# Fitting a two-helix face to a winged-helix regulator

A greasy groove on a protein is easy to stick to and hard to fit. The site here is lined by helices that present leucines, phenylalanines and a tryptophan, with a few charged and polar groups around them. A binder has to bury enough hydrophobic surface to hold on, keep its bulk where there is room, and still satisfy the polar groups nearby. The target is a winged helix-turn-helix transcriptional regulator, a member of a broad class of DNA-binding proteins, and the binder is a 70-residue minibinder.

Everything below, structures and outcomes alike, is computed by a structure prediction model; nothing has been tested at the bench.

Target sequence: MANLETAFEALGDPTRLAIFQRIATHPHSVGEIASHLPVSRPAVSQHLRVLKDAGLVADVRDGTRRVYEVKPEGIEALRRYLDQVWERNLKAFQAAADRKSREKGSSDDRSSGSPARKKVH

Starting binder: SEMDEFFVIVQLANIMTAYFQGKYKSHGEAIAKLSVVLDAAKKLDYDPNSKFGRRVREAKAFKKFLEDNQ

A model of the two together, with the target as the first chain:
């Protein structure tokens, strides 16, 4: 639960999202990411640590190189969590819309909404 | 692509969640952020009847709700 929420929150940062999007195309080293984004090497490393701790990326040693790649199980878990987040947001949206309708109906103002706009003589 | 659609949904979900958490100072701020992402979604060649297409419509409806209730 907290790990999935942490993963979702990790992608709320625009810079971290851009880093993740690059890694999603193919594995990258810190240097490769830093050379294509306006982000320092230390900042890239810090963002990768957050993504790694969230379970979205893993570092893999290929000989003397260290590259970061997307964890497939992390993506799958995030897709399922996104479905839950979306449903929660829709429920919150519906509740807000219902509340606004009730405020209109219970307001002590002089104007009342007129839902009947179409008339026949 | 599927990954492009995934990132659109991530971004829309983040904006909506942030709105309901009270993190925006105005409806205008949320509207502007939604507009950027929905413009990007428009450039994708997606099936409007897909799960993705439905979510784009739902996000548009939310944006309109904010516009109408500023």
């Amino acid at each position: 639960m907290a790990n999935l929420e942490t993963a979702f929150e990790a992608l709320g940062d625009p810079t971290r999202l851009a880093i993740f999007q690059r890694i999603a195309t193919h594995p990258h080293s810190v240097g490769e990411i830093a050379s294509h984004l306006p982000v320092s090497r230390p900042a890239v490393s810090q963002h990768l640590r957050v993504l790694k701790d969230a379970g979205l990326v893993a570092d893999v040693r290929d000989g003397t190189r260290r590259v970061y790649e997307v964890k497939p199980e992390g993506i799958e878990a995030l897709r399922r969590y996104l479905d839950q987040v979306w449903e929660r947001n829709l429920k919150a949206f519906q509740a807000a819309a219902d509340r606004k309708s009730r405020e209109k109906g219970s307001s002590d103002d002089r104007s009342s909404g007129s839902p009947a706009r179409k008339k026949v003589h | 692509s599927e990954m492009d659609e995934f990132f659109v949904i991530v971004q829309l979900a983040n904006i909506m969640t942030a709105y309901f958490q009270g993190k925006y100072k105005s409806h205008g701020e949320a509207i502007a952020k939604l507009s950027v992402v929905l413009d990007a979604a428009k450039k994708l060649d997606y099936d409007p009847n897909s799960k993705f297409g439905r979510r784009v419509r739902e996000a548009k409806a939310f944006k309109k709700f904010l516009e109408d209730n500023q």

Two binder helices make the contacts. On helix 1, F6 covers target residues L78, R79 and L82, while F7 fills a pocket of L17, F20, Q21 and A24. V10 touches L11, A13 sits against F8 and W86, and N14 hydrogen-bonds to the backbone of L11. On helix 3, K51 and R55 form salt bridges with D83, E58 hydrogen-bonds to W86, and F62 and F65 cover F93. The starting binder is the first parent sequence.

## Helix 3 beside W86 and F93

The first round combines R55Y and F62I, both on binder helix 3. The pair is predicted to be neutral, so the parent sequence stays. R55 has a salt bridge to target D83 and lies on W86; Y55 keeps the W86 contact and replaces the salt bridge with a hydrogen bond to D83. I62 still covers F93 and also reaches W86. Probably the tyrosine, both aromatic and polar, replaces enough of what arginine offered.

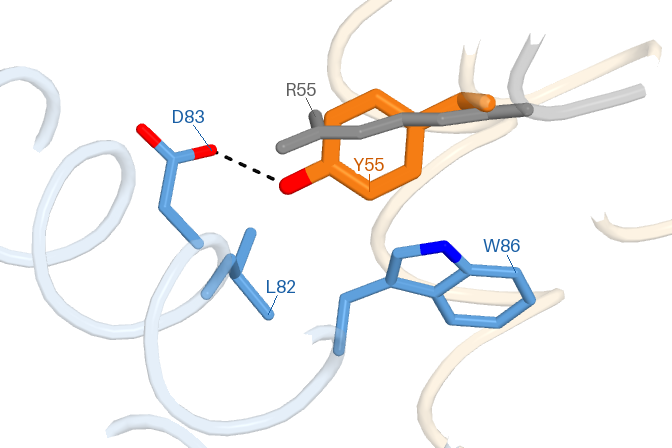
Close-up of R55Y beside target residues L82, D83 and W86, with the old side chain gray, the new one orange and the target blue. Here and below, any dashes link polar atoms that lie close in one sampled model; some don't hold up in repeat predictions, and the text doesn't count them.

Next come A13Y, in the middle of helix 1, and E58D on helix 3. Together they are expected to hurt badly, and the parent sequence is kept. A13 is a small residue against target F8 and W86, and its backbone hydrogen-bonds to N89. Y13 touches more of the target, adding L82 and V85, but that backbone bond disappears. D58 keeps both of E58's contacts, to W86 and L90. The likely problem is size: a large ring where a methyl group sat.

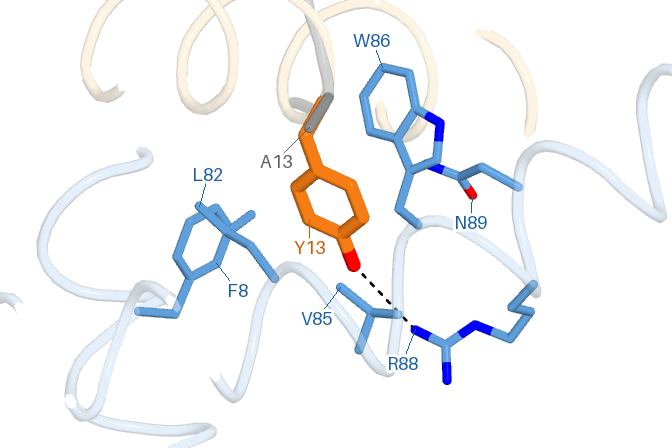
Close-up of A13Y among target residues F8, L82, V85, W86 and N89.

E2L and F62W follow, at the start of helix 1 and on helix 3. The modelled interaction is essentially unchanged, and the parent sequence carries on. E2 only grazes target R79, and L2 has no lasting contact at all. W62 lies on F93 just as F62 does, one aromatic side chain standing in for another.

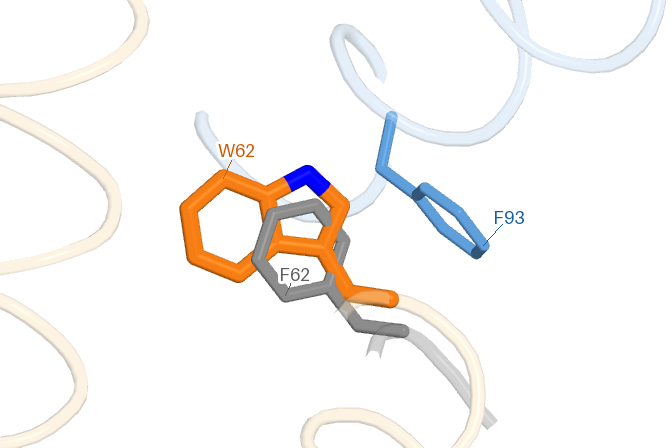
Close-up of F62W against target residue F93.

Another round pairs F62Y with F65V, two neighbors on helix 3. The modelled interaction gets weaker, and the parent sequence is retained. Y62 still covers target F93. F65 spans F93, A96, A97 and K100, whereas the smaller V65 reaches only F93. The lost reach may contribute, but this pair can't show which mutation matters.

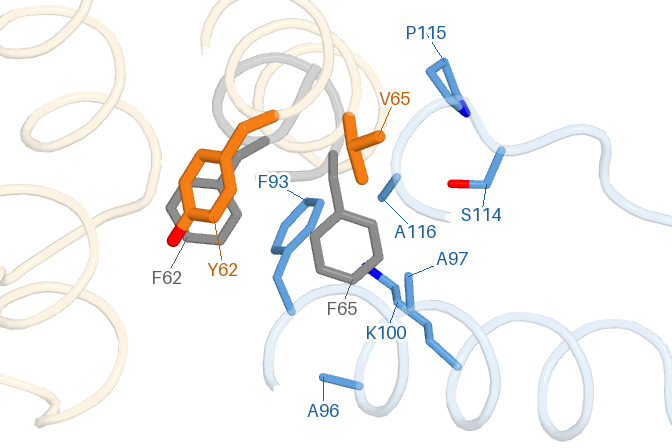
Close-up of F65V and F62Y near target residues F93, A96, A97 and K100.

F65V returns, this time with E58V. This combination is predicted to be tolerated, with no real change, so the parent sequence remains. V65 again gives up A96, A97 and K100. V58 loses the hydrogen bond to target W86 but lies against W86, L90 and F93, a hydrophobic side chain among hydrophobic neighbors. Since V65 carries no net penalty here, its shorter reach alone is a weak explanation for the previous round; Y62, or its pairing with V65, is also suspect.

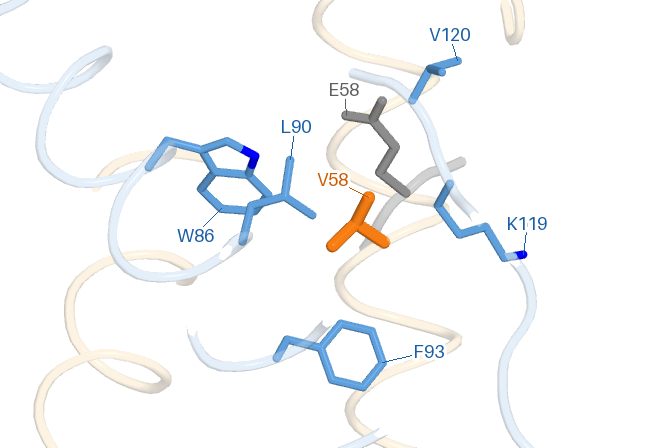
Close-up of E58V beside target residues W86, L90 and F93.

## The F6 end and the D83 edge

F6A and Q11S both trim helix 1. The pair is predicted to be damaging, and the parent sequence stays in place. F6 covers target L78, R79 and L82, and Q11 touches L17; neither A6 nor S11 keeps a steady contact. Nearby, F7 loses F20 and Q21, and M16 loses W86. The simplest inference is that too much hydrophobic surface goes with the phenylalanine, though the two mutations are not separated.

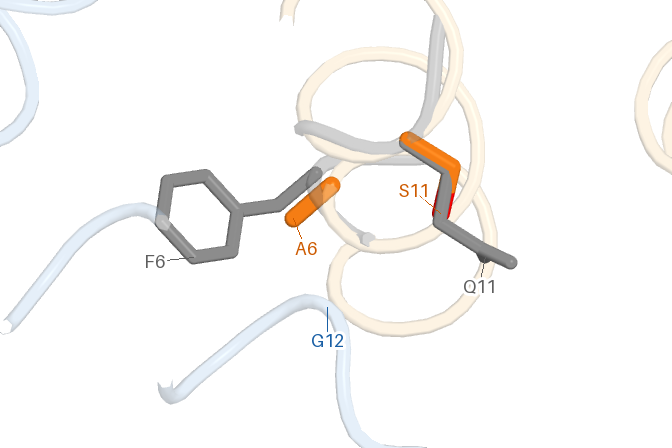
Close-up of F6A and Q11S near target residue G12, with the old binder laid onto the new pose.

T17P on helix 1 is joined by K60E on helix 3. The outcome is predicted to be neutral, and the parent sequence is unchanged. T17 hydrogen-bonds to target N89; P17 cannot make that side-chain bond but still rests against N89. Residue 60 has no steady target contact before or after, even with its charge reversed. The T17 bond therefore looks dispensable in this setting.

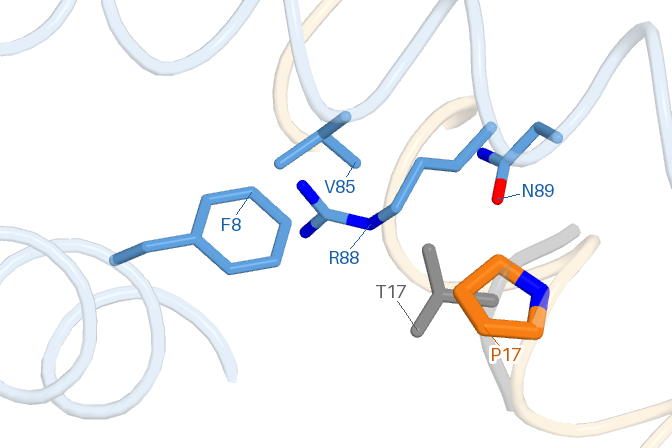
Close-up of T17P near target residues F8, V85 and N89.

The following round brings F6Y and R55W. It is expected to hurt, and the parent sequence holds. Y6 hydrogen-bonds to target R79 and touches I75, but leaves L78 and L82. W55 gives up the salt bridge to D83 while packing against L82, D83 and W86. Tyrosine's added hydroxyl may suit this leucine-rich patch less well than plain phenylalanine, but W55 could share the blame.

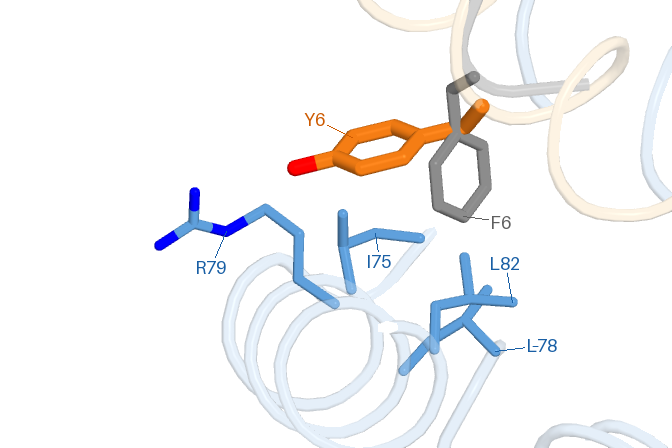
Close-up of F6Y beside target residues I75, L78, R79 and L82.

F6V and R55H then change the same two positions. The modelled interaction is about as strong as before, so the parent sequence is still the one to build on. V6 retains only the R79 contact, while M3 moves onto target I75. H55 loses D83 but hydrogen-bonds to W86 and packs on it. Valine is smaller than phenylalanine yet still hydrophobic, which may be why this change is tolerated. With Y55 also neutral, the salt bridge from R55 does not look essential.

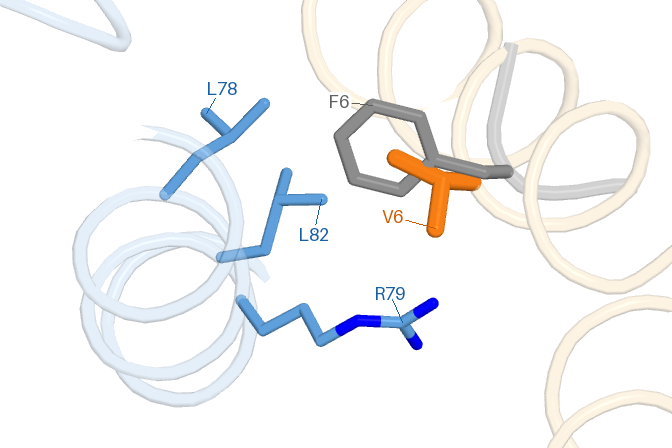
Close-up of F6V beside target residues L78, R79 and L82.

## V10, A13 and the F7 pocket

V10D places an acid on helix 1, and E58Q removes one from helix 3. The pair is predicted to be deleterious, leaving the parent sequence as it was. V10 packs against target L11; D10 merely grazes L82. Q58 preserves E58's contacts with W86 and L90. There are gains elsewhere, including a salt bridge from E2 to R79, but they do not rescue the design. A charged side chain next to leucines is the likely cost.

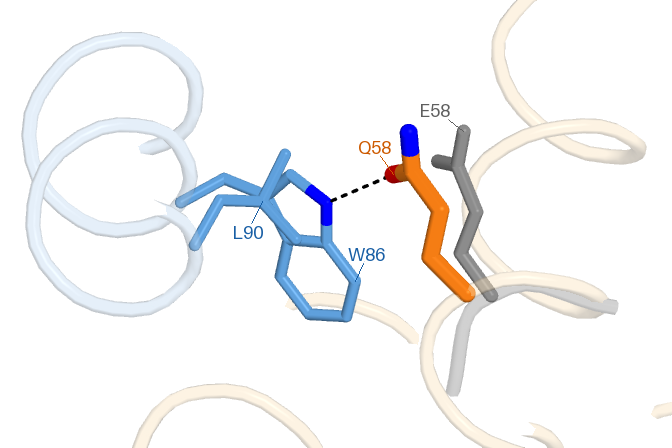
Close-up of E58Q beside target residues W86 and L90.

F6H and A13M come next, both on helix 1. Their combination is predicted to be damaging, and the parent sequence is kept. H6 has no steady target contact. M13 reaches F8, L82, V85 and W86 and keeps the backbone bond to N89, yet F7 lets go of F20 and Q21, and V10 leaves L11. More contact at position 13 does not make up for the losses around it, and polar histidine is a poor stand-in for F6.

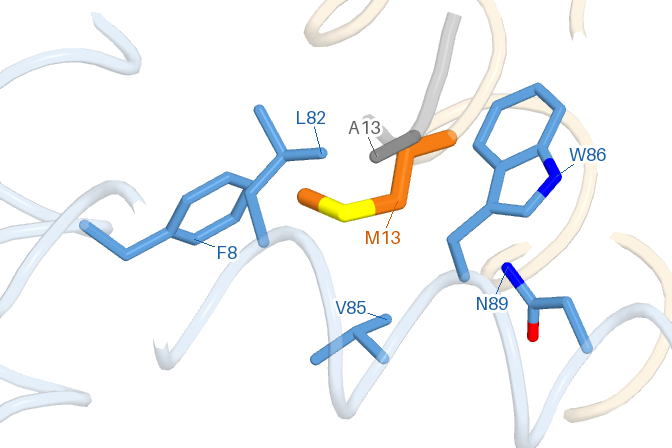
Close-up of A13M among target residues F8, L82, V85, W86 and N89.

F7N and M16Q make two hydrophobic residues of helix 1 polar. The modelled interaction weakens, and the parent sequence survives. F7 fills the pocket of target L17, F20, Q21 and A24, but N7 touches only L17 and Q21. Q16 stays on N89 and loses W86. Both changes swap greasy contact for polarity, a plausible cause that cannot be divided between them.

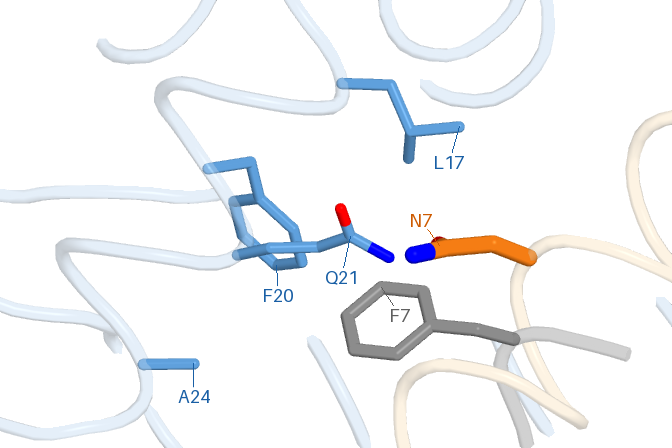
Close-up of F7N in the pocket of target residues L17, F20, Q21 and A24.

F6Y appears again, now with A13L. This pair too is expected to hurt, so the parent sequence is not replaced. Y6 now touches target L11 and L82. L13 packs on L82, V85 and W86 and keeps the backbone bond to N89, but loses F8. V10 leaves L11, and N14 leaves F8. As with Y13 and M13, extra bulk at position 13 seems to disturb its surroundings.

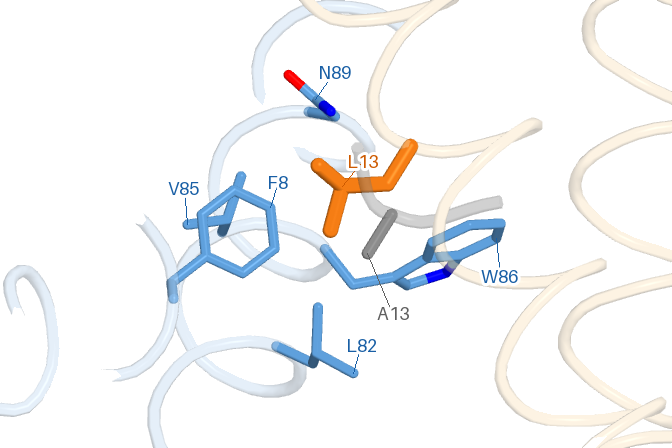
Close-up of A13L among target residues F8, L82, V85, W86 and N89.

E58N and F65V return to helix 3. Their effect is predicted to be neutral, and the parent sequence continues. N58 keeps target L90 but not the hydrogen bond to W86. V65 holds only F93, while N69 gains a hydrogen bond to K100. Position 58 again appears forgiving, and so does V65 when F62 is left alone.

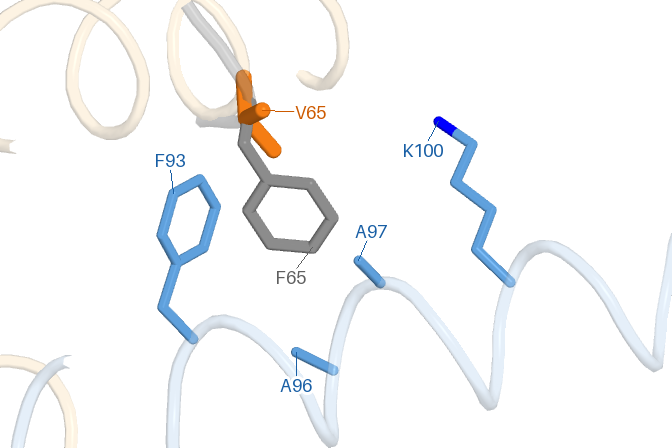
Close-up of F65V near target residues F93, A96, A97 and K100.

V10E and A61L are tried together, one on each helix. The pair is predicted to be deleterious, and the parent sequence remains. E10 abandons target L11 for F8, and L61 stays on F93 as A61 does. M3 picks up F20 and A24, while F6 loses R79. As with D10, an acid facing this hydrophobic surface is the likelier problem, though L61 is not cleared.

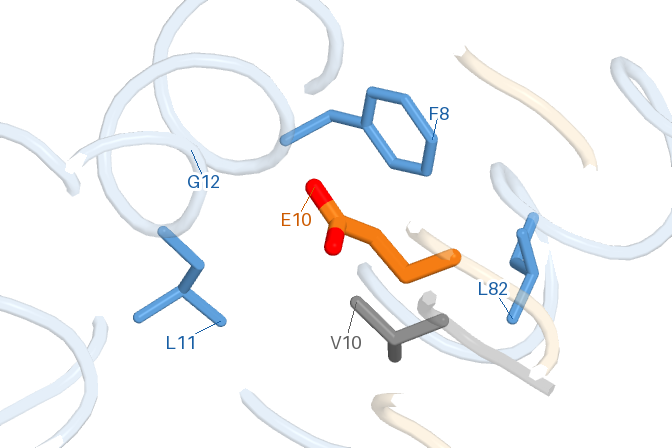
Close-up of V10E near target residues F8, L11, G12 and L82.

## Positions 9, 14 and 17 on helix 1

I9F is paired with E58D. The modelled interaction gets stronger, and this double mutant becomes the parent sequence. I9 touches only target W86; F9 covers L82 as well, and F6 gains I75. D58 keeps L90 but shows no hydrogen bond to W86. The wider hydrophobic contact from F9 may help, but D58 arrives with it, so the credit stays shared.

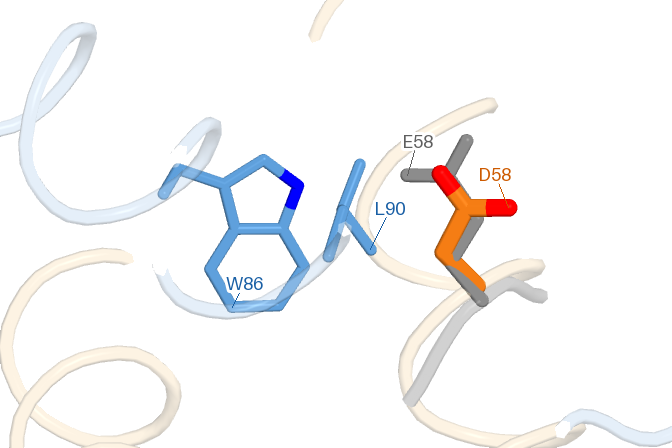
Close-up of E58D beside target residues W86 and L90.

On this new background, F9I restores the original isoleucine and N14H changes a polar residue. The modelled interaction strengthens again, and the result becomes the parent sequence, with D58 still in place. I9 returns to target W86 alone. N14 hydrogen-bonds to the backbone of L11; H14 does so to the backbone of F8 and G12 while packing on F8, L11 and G12. Histidine is larger and can both hydrogen-bond and pack, a likely source of the gain, though F9I has not been separated from it.

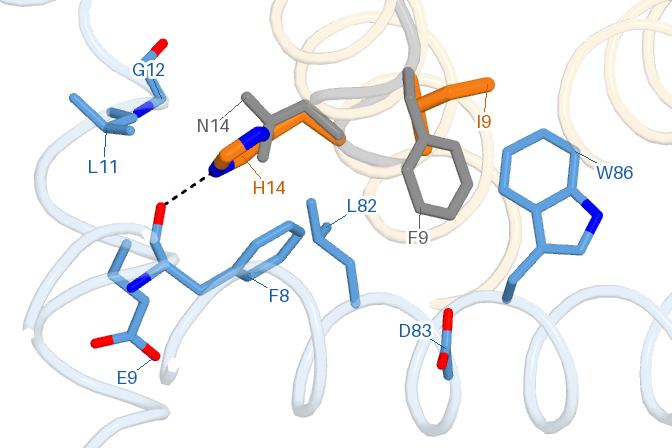
Close-up of N14H and F9I near target residues F8, L11, G12, L82 and W86.

T17I and F65L are then made in that parent. They are predicted to be strongly damaging, and the parent sequence stands. I17 trades the hydrogen bond to target N89 for contact with F8 and V85. L65 keeps F93 and A97 but drops A96 and K100. Further losses follow: A13's backbone bond to N89, M16's contact with N89, and A61's with F93. Neither a missing T17 bond nor a smaller residue 65 was costly in the neutral rounds, so the contacts do not settle which mutation is responsible.

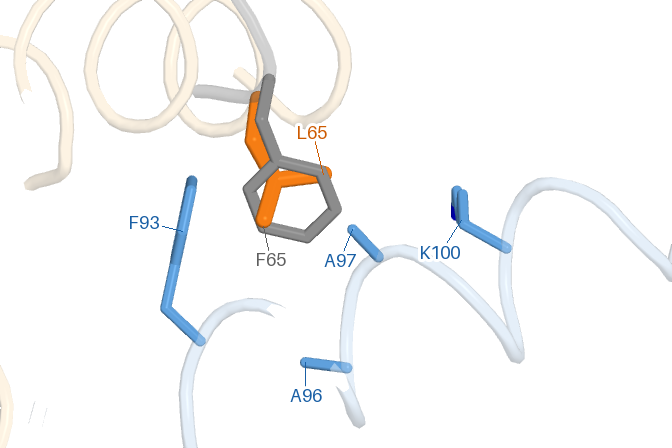
Close-up of F65L near target residues F93, A96, A97 and K100.

## The best design

The best design is the starting binder with N14H and E58D, and it is predicted to be far better than the start. In its final pose, D58 hydrogen-bonds to target W86 and packs on L90, H14 holds the backbone of F8 and G12, and V10 touches both L11 and L82.

Final binder: SEMDEFFVIVQLAHIMTAYFQGKYKSHGEAIAKLSVVLDAAKKLDYDPNSKFGRRVRDAKAFKKFLEDNQ

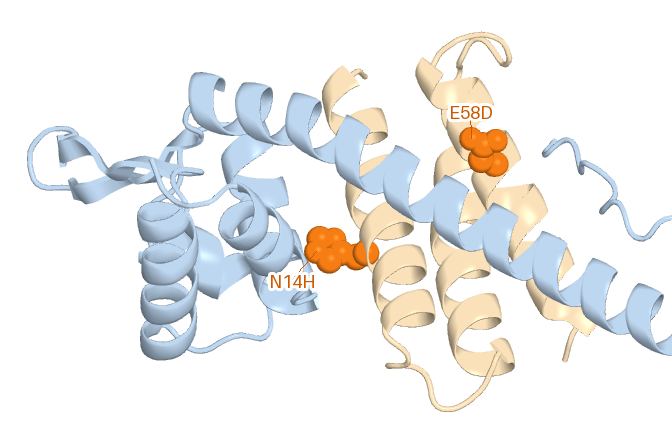
The whole final complex, with the target pale blue, the binder pale orange and the side chains that differ from the start shown as orange spheres.

## What this target wants from a binder

The predictions favor a hydrophobic face on helix 1. Position 6 should stay phenylalanine: valine is tolerated, whereas alanine, histidine and tyrosine all appear in weakened designs, always with a partner mutation. A large hydrophobic residue at position 7 suits the pocket around target F20, with the one polar replacement tested coming out worse. Position 9 accepts isoleucine or phenylalanine against W86. Position 10 should remain hydrophobic beside L11, since both acids tried there coincide with losses.

Position 13 is best kept small. Tyrosine, methionine and leucine all add target contacts and all come out worse, a reminder that more contact is not always better contact. At position 14, a side chain that can hydrogen-bond to the target's backbone and also pack is favored, and histidine is the best example here.

Helix 3 is more forgiving. Position 55 does well with arginine, tyrosine or histidine near D83 and W86, while tryptophan is doubtful. Position 58 tolerates several side chains, with aspartate in the best design. At position 62, phenylalanine, isoleucine and tryptophan all serve against F93, and tyrosine is less certain. Phenylalanine at 65 has the widest reach; valine can be tolerated, but leucine remains in doubt because it was tested only alongside T17I. The safest course the predictions suggest is to protect the greasy contacts of helix 1, leave position 13 small, and seek gains where polar groups can meet the target's backbone.